# Design review: an antibody Fv against a halobacterial ArsR family regulator

The binder, an antibody Fv, covered a patch of loops and short strands, with a helix at its edge, on an ArsR family transcriptional regulator from Halobacteria. This surface mixed acidic side chains with prolines and small polar residues.

Target sequence: MTDVRFENGKRVIQRWDTVFSAVAAEPRRQLLVSLLDASPDGTVPLPESAINPNVPANPGTLEQELYHEHLPILADSGFIEWTVDPLVAARGPRFEEVAIVFDALHGVAGEIPDSLVVGCQRLERERQLSGDTGSDSRGRF

Starting Fv: VH: QVQLVQSGAEVKKPGASVKVSCKAFGYTFTDPYIHWVRQAPGQGLEWVGWIDPLTGKTNYAQKFQGRVTMTRDTSISTAYMELSRLRSDDTAVYYCARRDPEVIVTAIWGQGTMVTVSS VL: DIQMTQSPSSVSASVGDRVTIACRASESVGNQLNWYQQRPGKAPQLLIYAASYLYSGVPSRFSGSGSGTDFTLTINSLQPEDFATYYCQQLYWDPQTFGGGTKLEIK

The two are predicted to dock like this:
């Protein structure tokens, strides 16, 4: 029992480290949110679905970063599946493990400090929706 | 290689339930989403819902909420769709379908299961 | 729900003809649109995915085009095996929805 509990604890720590590593880059956050908003078994086009609309981006440079860095990181963790031609991504088997971060943050957008919201189109939208209802929307995970 | 094989035809009376099975062969059952789609005689395709084989999470079309239940048994790589309180307009061929991992869009379909609802 | 409108609902054509089938989405679906062929008594078979990509084993006389809300399936030089019903499906929004179908009949 102690060995099982210890090994499970190590796996949980590793899974959380993987989740936070996955969300530690803007193109990966944009892509994961695009997948969250799309049909669960649908695909989203790239690089378009990894572009922050509020930040100028060179699509060709972003496409290289996606191909060589971001897509492999997300795919190796099981969060996405992707193809090269067409260049698209879909939810992978473990997508729900990373999705909970966005569900939680979007549900409390009204409580997130301005320094983390202003300039982020998605969080600004979620904050506006929360303010319109007059209450927290934390029930969405 | 990858193949979905469904259970045989069913004849039911109004008010009964039917449970259709869809067994996967030739690859792992762990890829997301088995879809169920039906087609009434002479009509188009209608999405019923999906189940995630790994988690058991489901999503149903509004029309079927409260009457459909999708389940799976990962030990035998089989998904199930149960439709209750059957009516005559539920007469249809019911298909299961999944993504082809090479292109990551729905391309692999079961052969279909005819469900006939009549008195 | 996203409405997918196919036109025409049926078309009569001869072997060798060029046929065009339209599909319109009520809201943008980007390029997330499939085309299926269904022969009588058979399950649908994927022809085109991502609006314009040919699925493995599909003859090059089939082509797809469009993005956003307006999509087209084109069959160049019809063959006898092409007489079937054709469906579009959007895969971007939940629920994923199908067009009403286009029956292609021999003239």
């Amino acid at each position: 029992m102690t060995d099982v509990r210890f090994e499970n604890g190590k796996r949980v720590i590793q899974r959380w480290d993987t989740v936070f590593s996955a969300v530690a880059a803007e193109p990966r956050r944009q892509l994961l949110v695009s997948l969250l908003d799309a049909s669960p078994d649908g695909t989203v086009p790239l690089p378009e679905s990894a572009i922050n609309p509020n930040v100028p981006a060179n699509p060709g440079t972003l496409e290289q970063e996606l191909y060589h860095e971001h897509l492999p990181i997300l795919a190796d963790s099981g969060f996405i599946e992707w193809t090269v031609d067409p260049l698209v991504a879909a939810r992978g088997p473990r997508f729900e493990e990373v999705a909970i971060v966005f569900d939680a943050l979007h549900g409390v957008a009204g409580e997130i400090p301005d320094s983390l919201v202003v300039g982020c189109q998605r969080l600004e939208r979620e904050r506006q929706l929360s303010g319109d209802t007059g209450s927290d929307s934390r029930g969405r995970f | 290689q990858v193949q979905l094989v469904q259970s045989g035809a069913e004849v039911k009376k109004p008010g009964a339930s039917v449970k259709v099975s869809c067994k996967a062969f030739g690859y792992t059952f762990t890829d997301p989403y088995i879809h169920w789609v039906r087609q009434a005689p002479g009509q188009g395709l209608e999405w019923v819902g999906w189940i995630d084989p790994l988690t058991g999470k489901t999503n149903y079309a509004q029309k079927f909420q409260g009457r459909v239940t999708m389940t799976r048994d990962t030990s035998i790589s089989t998904a199930y769709m149960e439709l209750s309180r059957l009516r005559s307009d539920d007469t249809a061929v019911y298909y299961c379908a999944r993504r082809d991992p090479e292109v990551i869009v729905t391309a692999i379909w079961g052969q279909g299961t005819m469900v006939t609802v009549s008195s | 729900d996203i409405q997918m409108t196919q036109s025409p609902s049926s078309v009569s054509a001869s072997v060798g003809d060029r046929v065009t089938i339209a599909c319109r989405a009520s809201e943008s679906v980007g390029n997330q649109l499939n085309w299926y062929q269904q022969r009588p008594g058979k399950a649908p078979q994927l022809l085109i995915y991502a609006a314009s990509y040919l699925y493995s084993g599909v003859p090059s006389r089939f082509s797809g085009s469009g993005s956003g809300t307006d999509f087209t399936l084109t069959i160049n030089s019809l063959q006898p095996e092409d007489f079937a019903t054709y469906y579009c499906q959007q895969l971007y929004w939940d629920p994923q929805t199908f067009g009403g179908g286009t029956k292609l009949e021999i003239k």

Binder residues are marked VH or VL and numbered sequentially along each chain, without an antibody numbering scheme. All structures and binding effects here were computed, and confirming them would take experiments. Each candidate was built on and compared with the best design at that point, called the parent.

## VH His35 to Trp

VH His35, in CDR-H1, lay against target Asp41 and hydrogen-bonded to it. Applied to this binder, the mutation to Trp was predicted to be highly detrimental to binding.

The candidate could not be placed reliably on the target. The larger indole probably could not fit where the imidazole had met the carboxylate.

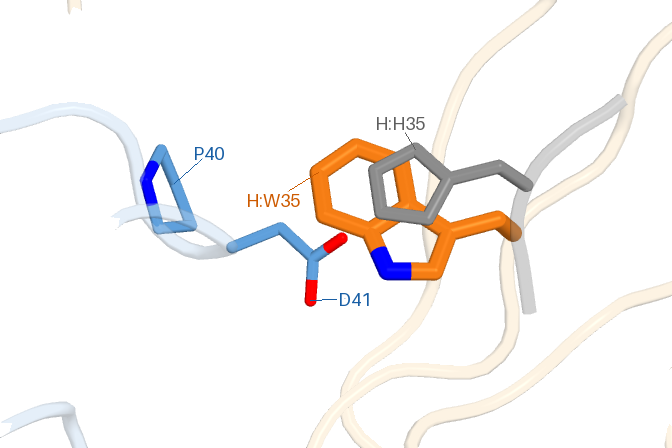
VH His35 to Trp beside target Pro40 and Asp41, with the old side chain in gray, the new one in orange and target residues in blue. Here and below, any dashes link polar atoms that lie close in one sampled model; the text counts only contacts that most of the models share.

## VH Pro32 to Met

VH Pro32, in CDR-H1, rested on target Gly92 and Pro93. With Met in its place, predicted affinity was essentially preserved, and the parent was retained.

Met made no lasting contact with the target. Elsewhere, VH Asp31 no longer sat near the like charge of target Glu81, VL Ala50 met target Pro86, and VL Asp94 left target Pro40. These shifts may have balanced out, or the proline's packing may have mattered little.

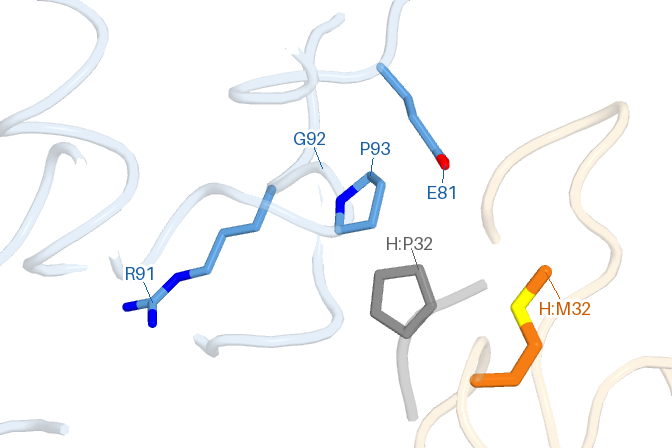
VH Pro32 to Met, with target Glu81, Arg91, Gly92 and Pro93.

## VL Gln96 to Lys

VL Gln96, in CDR-L3, formed a hydrogen bond with target Ser39. The Lys variant was compared with the parent, and its modelled binding was judged worse.

No dependable pose emerged. Although the patch was acidic, a charged amine may have been costly to bury at this spot and a poor substitute for the neutral amide.

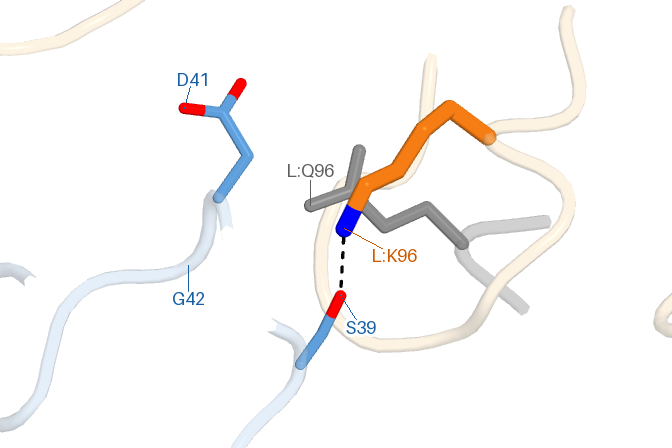
VL Gln96 to Lys, with target Ser39, Asp41 and Gly42.

## VH Lys57 to Tyr

VH Lys57, in CDR-H2, made a salt bridge with target Glu96. The computed verdict on replacing it with Tyr was detrimental.

Tyr found no stable partner. VH Pro32 also lost its packing against target Gly92 and Pro93, and VL Asp94 left target Pro40, while VL Ala50 gained contact with target Pro86. Losing the charge pair was the likeliest cause.

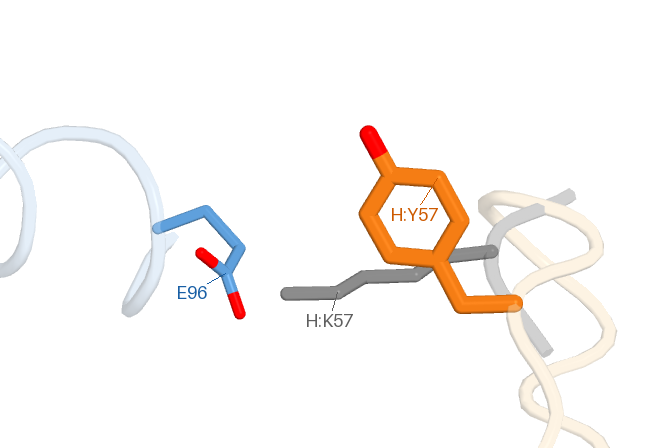
VH Lys57 to Tyr, with target Glu96.

## VL Gln32 to Asn

VL Gln32, in CDR-L1, packed against target Thr43 and hydrogen-bonded to it. The Asn mutant was expected to bind more avidly than the parent, and it became the new parent.

Asn kept a hydrogen bond to Thr43 and also engaged its backbone, while VH Lys57 added packing against target Glu96. Shortening the side chain by a methylene apparently positioned the amide better.

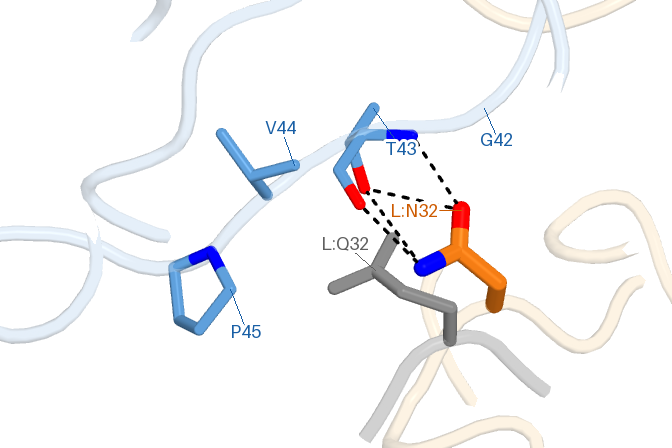
VL Gln32 to Asn, with target Gly42, Thr43, Val44 and Pro45.

## VL Asn32 to His

The new VL Asn32, bonded to the side chain and backbone of target Thr43, was next changed to His. This mutation was predicted to be severely detrimental to binding.

The model gave no trustworthy arrangement of the complex. Both amides had been accommodated here, which suggested that a rigid ring could not reproduce their hydrogen-bonding geometry.

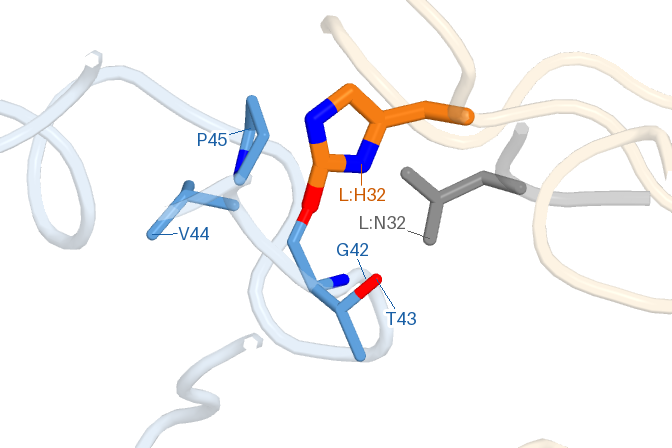
VL Asn32 to His, with target Gly42 through Pro45.

## VH Trp50 to Gln, VL Asn32 to His and VL Tyr53 to Asn

VH Trp50, in CDR-H2, lay on target Pro40, and VL Asn32 bonded to target Thr43. VL Tyr53, in CDR-L2, hydrogen-bonded to target Asp85 and covered both it and Pro86. When they became Gln, His and Asn respectively, predicted affinity fell steeply.

The binding pose was uncertain. VL His32 alone had already caused a large drop, so the cost of removing the aromatic side chains could not be separated out.

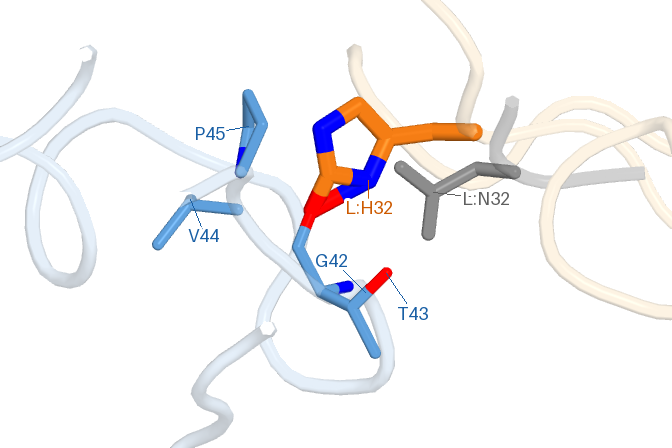
VL Asn32 to His within the combined candidate, with target Gly42 through Pro45.

## VH Leu54 to Glu

VH Leu54, in CDR-H2, leaned on target Arg94 in the parent. Set against that design, the Glu variant was predicted to bind worse.

Glu formed no salt bridge with the arginine and only grazed target Pro93. It probably gave up useful nonpolar packing without gaining a charge pair in return.

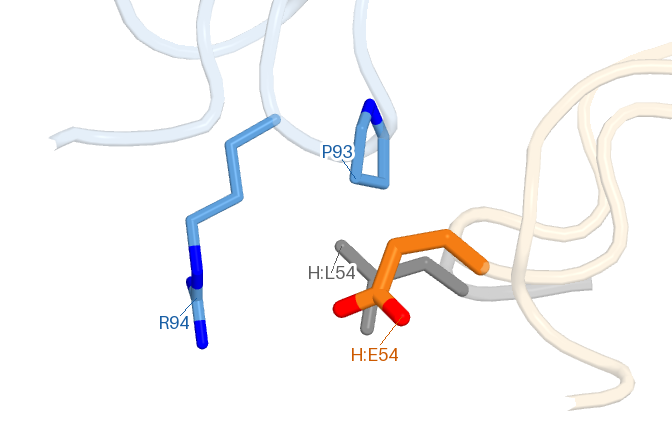
VH Leu54 to Glu, with target Pro93 and Arg94.

## VL Leu91 to Asp, Trp93 to Ser and Gln96 to Trp

In the parent's CDR-L3, VL Leu91 shared a backbone hydrogen bond with target Gly42. VL Trp93 brushed target Ser39, and VL Gln96 by now only skimmed Ser39 and Asp41. The computed verdict on changing them to Asp, Ser and Trp respectively was beneficial, and all three were carried forward.

VL Trp96 hydrogen-bonded to target Ser39 and packed against Asp41. VL Asp91 and VL Ser93 made only glancing contacts, without the bond to Gly42. VH Ile104 gained packing with target Ala90, while packing was lost between VH Pro32, Leu54 and Lys57 and target Gly92, Arg94 and Glu96 respectively. The indole's combination of a broad face and a hydrogen-bond donor offered a plausible explanation, but no candidate isolated it.

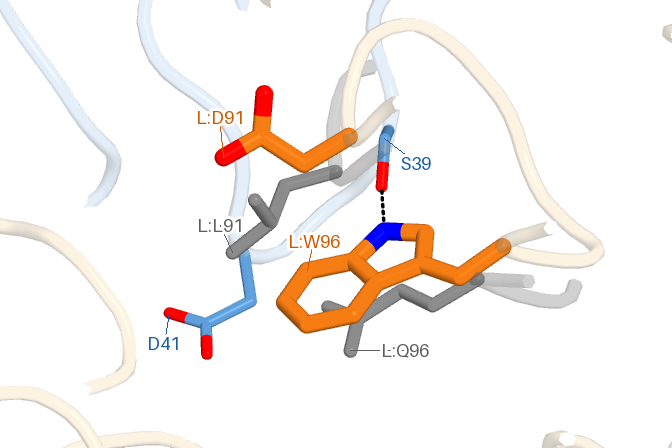
VL Gln96 to Trp and VL Leu91 to Asp, with target Ser39 and Asp41.

## VH Tyr33 to Asn, VL Tyr49 to Trp and VL Ser93 to Gly

VH Tyr33, in CDR-H1, covered target Pro40 and Asp41. The framework residue VL Tyr49 met target Pro86, and VL Ser93 lightly touched target Ser39. The mutant carrying Asn, Trp and Gly at these positions was expected to bind far less avidly than the parent.

VH Asn33 contacted and hydrogen-bonded to target Asp41 but left Pro40, while VL Trp49 and VL Gly93 kept their predecessors' contacts. VL Asp91 settled against target Gly42. However, target Asp41 lost its salt bridge with VH Arg99 and its packing with VL Trp96. Disruption around Asp41 was the likely cause, though it could not be assigned to a single mutation.

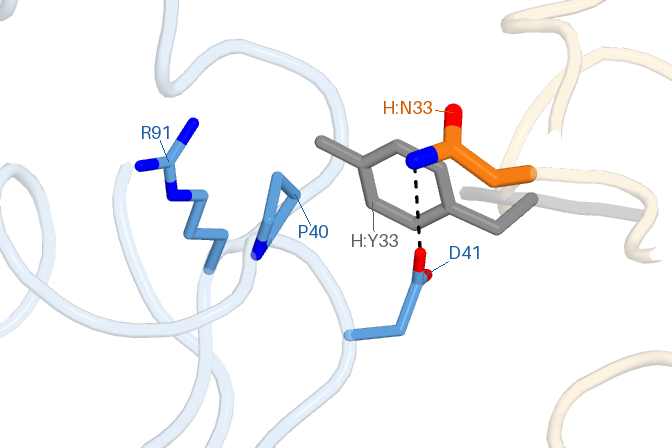
VH Tyr33 to Asn, with target Pro40, Asp41 and Arg91.

## VL Tyr92 to Phe

VL Tyr92, in CDR-L3, made a backbone-to-backbone hydrogen bond with target Ser39. The mutation to Phe was predicted to be neutral for binding and was not kept.

Phe retained only a faint contact with Ser39. Neither the hydroxyl nor that backbone bond appeared to contribute much.

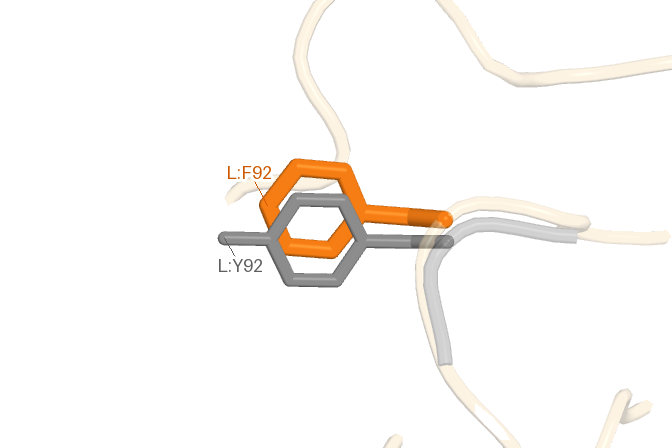
VL Tyr92 to Phe, with no target residue near enough to be drawn.

## VH Ile104 to Leu

VH Ile104, in CDR-H3, nestled among target Thr43, Glu81, Trp82, Thr83 and Ala90. With Leu there, predicted affinity climbed, and this candidate became the parent.

Leu kept those partners except Ala90, and the backbone bond between VL Tyr92 and target Ser39 disappeared. The contacts therefore did not explain the gain. Leucine's different branching may simply have fitted the strand surface more comfortably.

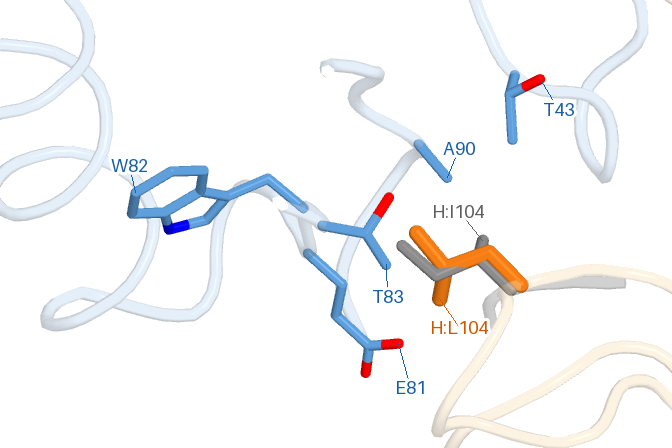
VH Ile104 to Leu, with target Thr43, Glu81, Trp82, Thr83 and Ala90.

## VH Tyr33 to Ser

VH Tyr33, still lying across target Pro40 and Asp41, was now mutated alone. Compared with the parent, the Ser variant's modelled binding was judged far worse.

Ser reached Asp41 but not Pro40. Asn had lost the same contact, suggesting that this position needed a large ring against the proline.

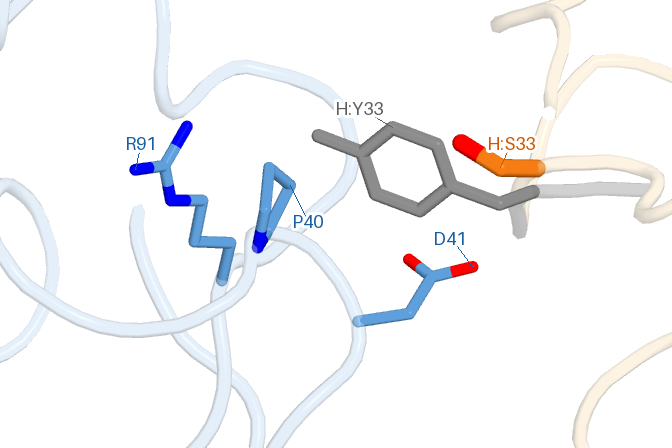
VH Tyr33 to Ser, with target Pro40, Asp41 and Arg91.

## VH Arg99 to Gln, VH Leu104 to Met and VL Tyr92 to Gln

VH Arg99, in CDR-H3, formed salt bridges with target Asp41 and Glu81 and bonded to the backbone of target Arg91. VH Leu104 sat against target Thr43 and Glu81 through Thr83, and VL Tyr92 grazed target Ser39. The computed verdict on substituting Gln, Met and Gln respectively was strongly detrimental.

No reliable complex was obtained. Removing the positive charge between the target's carboxylates was the most plausible cause, but the accompanying mutations may have contributed.

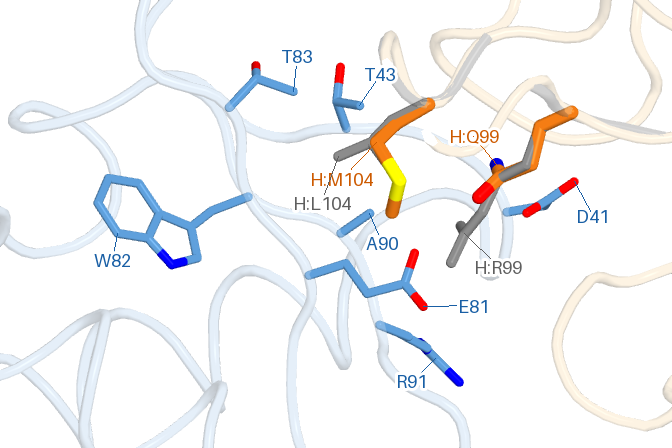
VH Leu104 to Met and VH Arg99 to Gln, overlaid on the parent's pose, with target residues including Asp41, Thr43, Glu81 and Arg91.

## The resulting design and the target's preferences

The best design was the VH Ile104 to Leu candidate, which also carried VL Gln32 to Asn, Leu91 to Asp, Trp93 to Ser and Gln96 to Trp. It was predicted to bind far better than the starting Fv, and its interface was modelled with confidence.

Final Fv: VH: QVQLVQSGAEVKKPGASVKVSCKAFGYTFTDPYIHWVRQAPGQGLEWVGWIDPLTGKTNYAQKFQGRVTMTRDTSISTAYMELSRLRSDDTAVYYCARRDPEVLVTAIWGQGTMVTVSS VL: DIQMTQSPSSVSASVGDRVTIACRASESVGNNLNWYQQRPGKAPQLLIYAASYLYSGVPSRFSGSGSGTDFTLTINSLQPEDFATYYCQQDYSDPWTFGGGTKLEIK

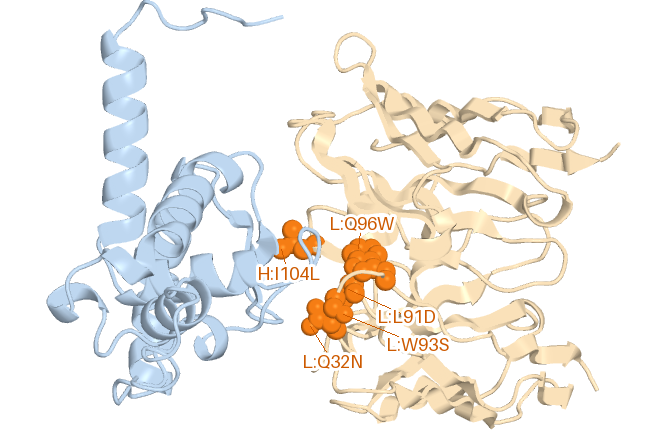
The whole final complex, with the target in pale blue, the binder in pale orange and side chains that differ from the start as orange spheres.

The predictions favored a binder that enclosed the target loop from Ser39 to Thr43. This meant aromatic rings at VH 33 and VH 50 against Pro40, a compact hydrogen-bonding His at VH 35 against Asp41, and a short amide at VL 32 against Thr43. Trp at VL 96 also met this loop, though it was favored only as part of a combined change.

Around that core, the favored design paired VH Arg99 with target Asp41 and Glu81, and VH Lys57 with target Glu96. It placed Leu at VH 104 on the strand surface, kept Leu at VH 54, and set VL Tyr53 over target Asp85 and Pro86. Support for VH Trp50, VH Arg99 and VL Tyr53 came only from contacts and combined mutations. VH 32 tolerated Met, and VL 92 tolerated Phe.

The predictions argued against Trp at VH 35, His at VL 32, small polar residues at VH 33 and loss of the charge at VH 57. They also cautioned against adding a charge merely because an opposite one lay nearby, since Lys at VL 96 and Glu at VH 54 both lowered predicted binding.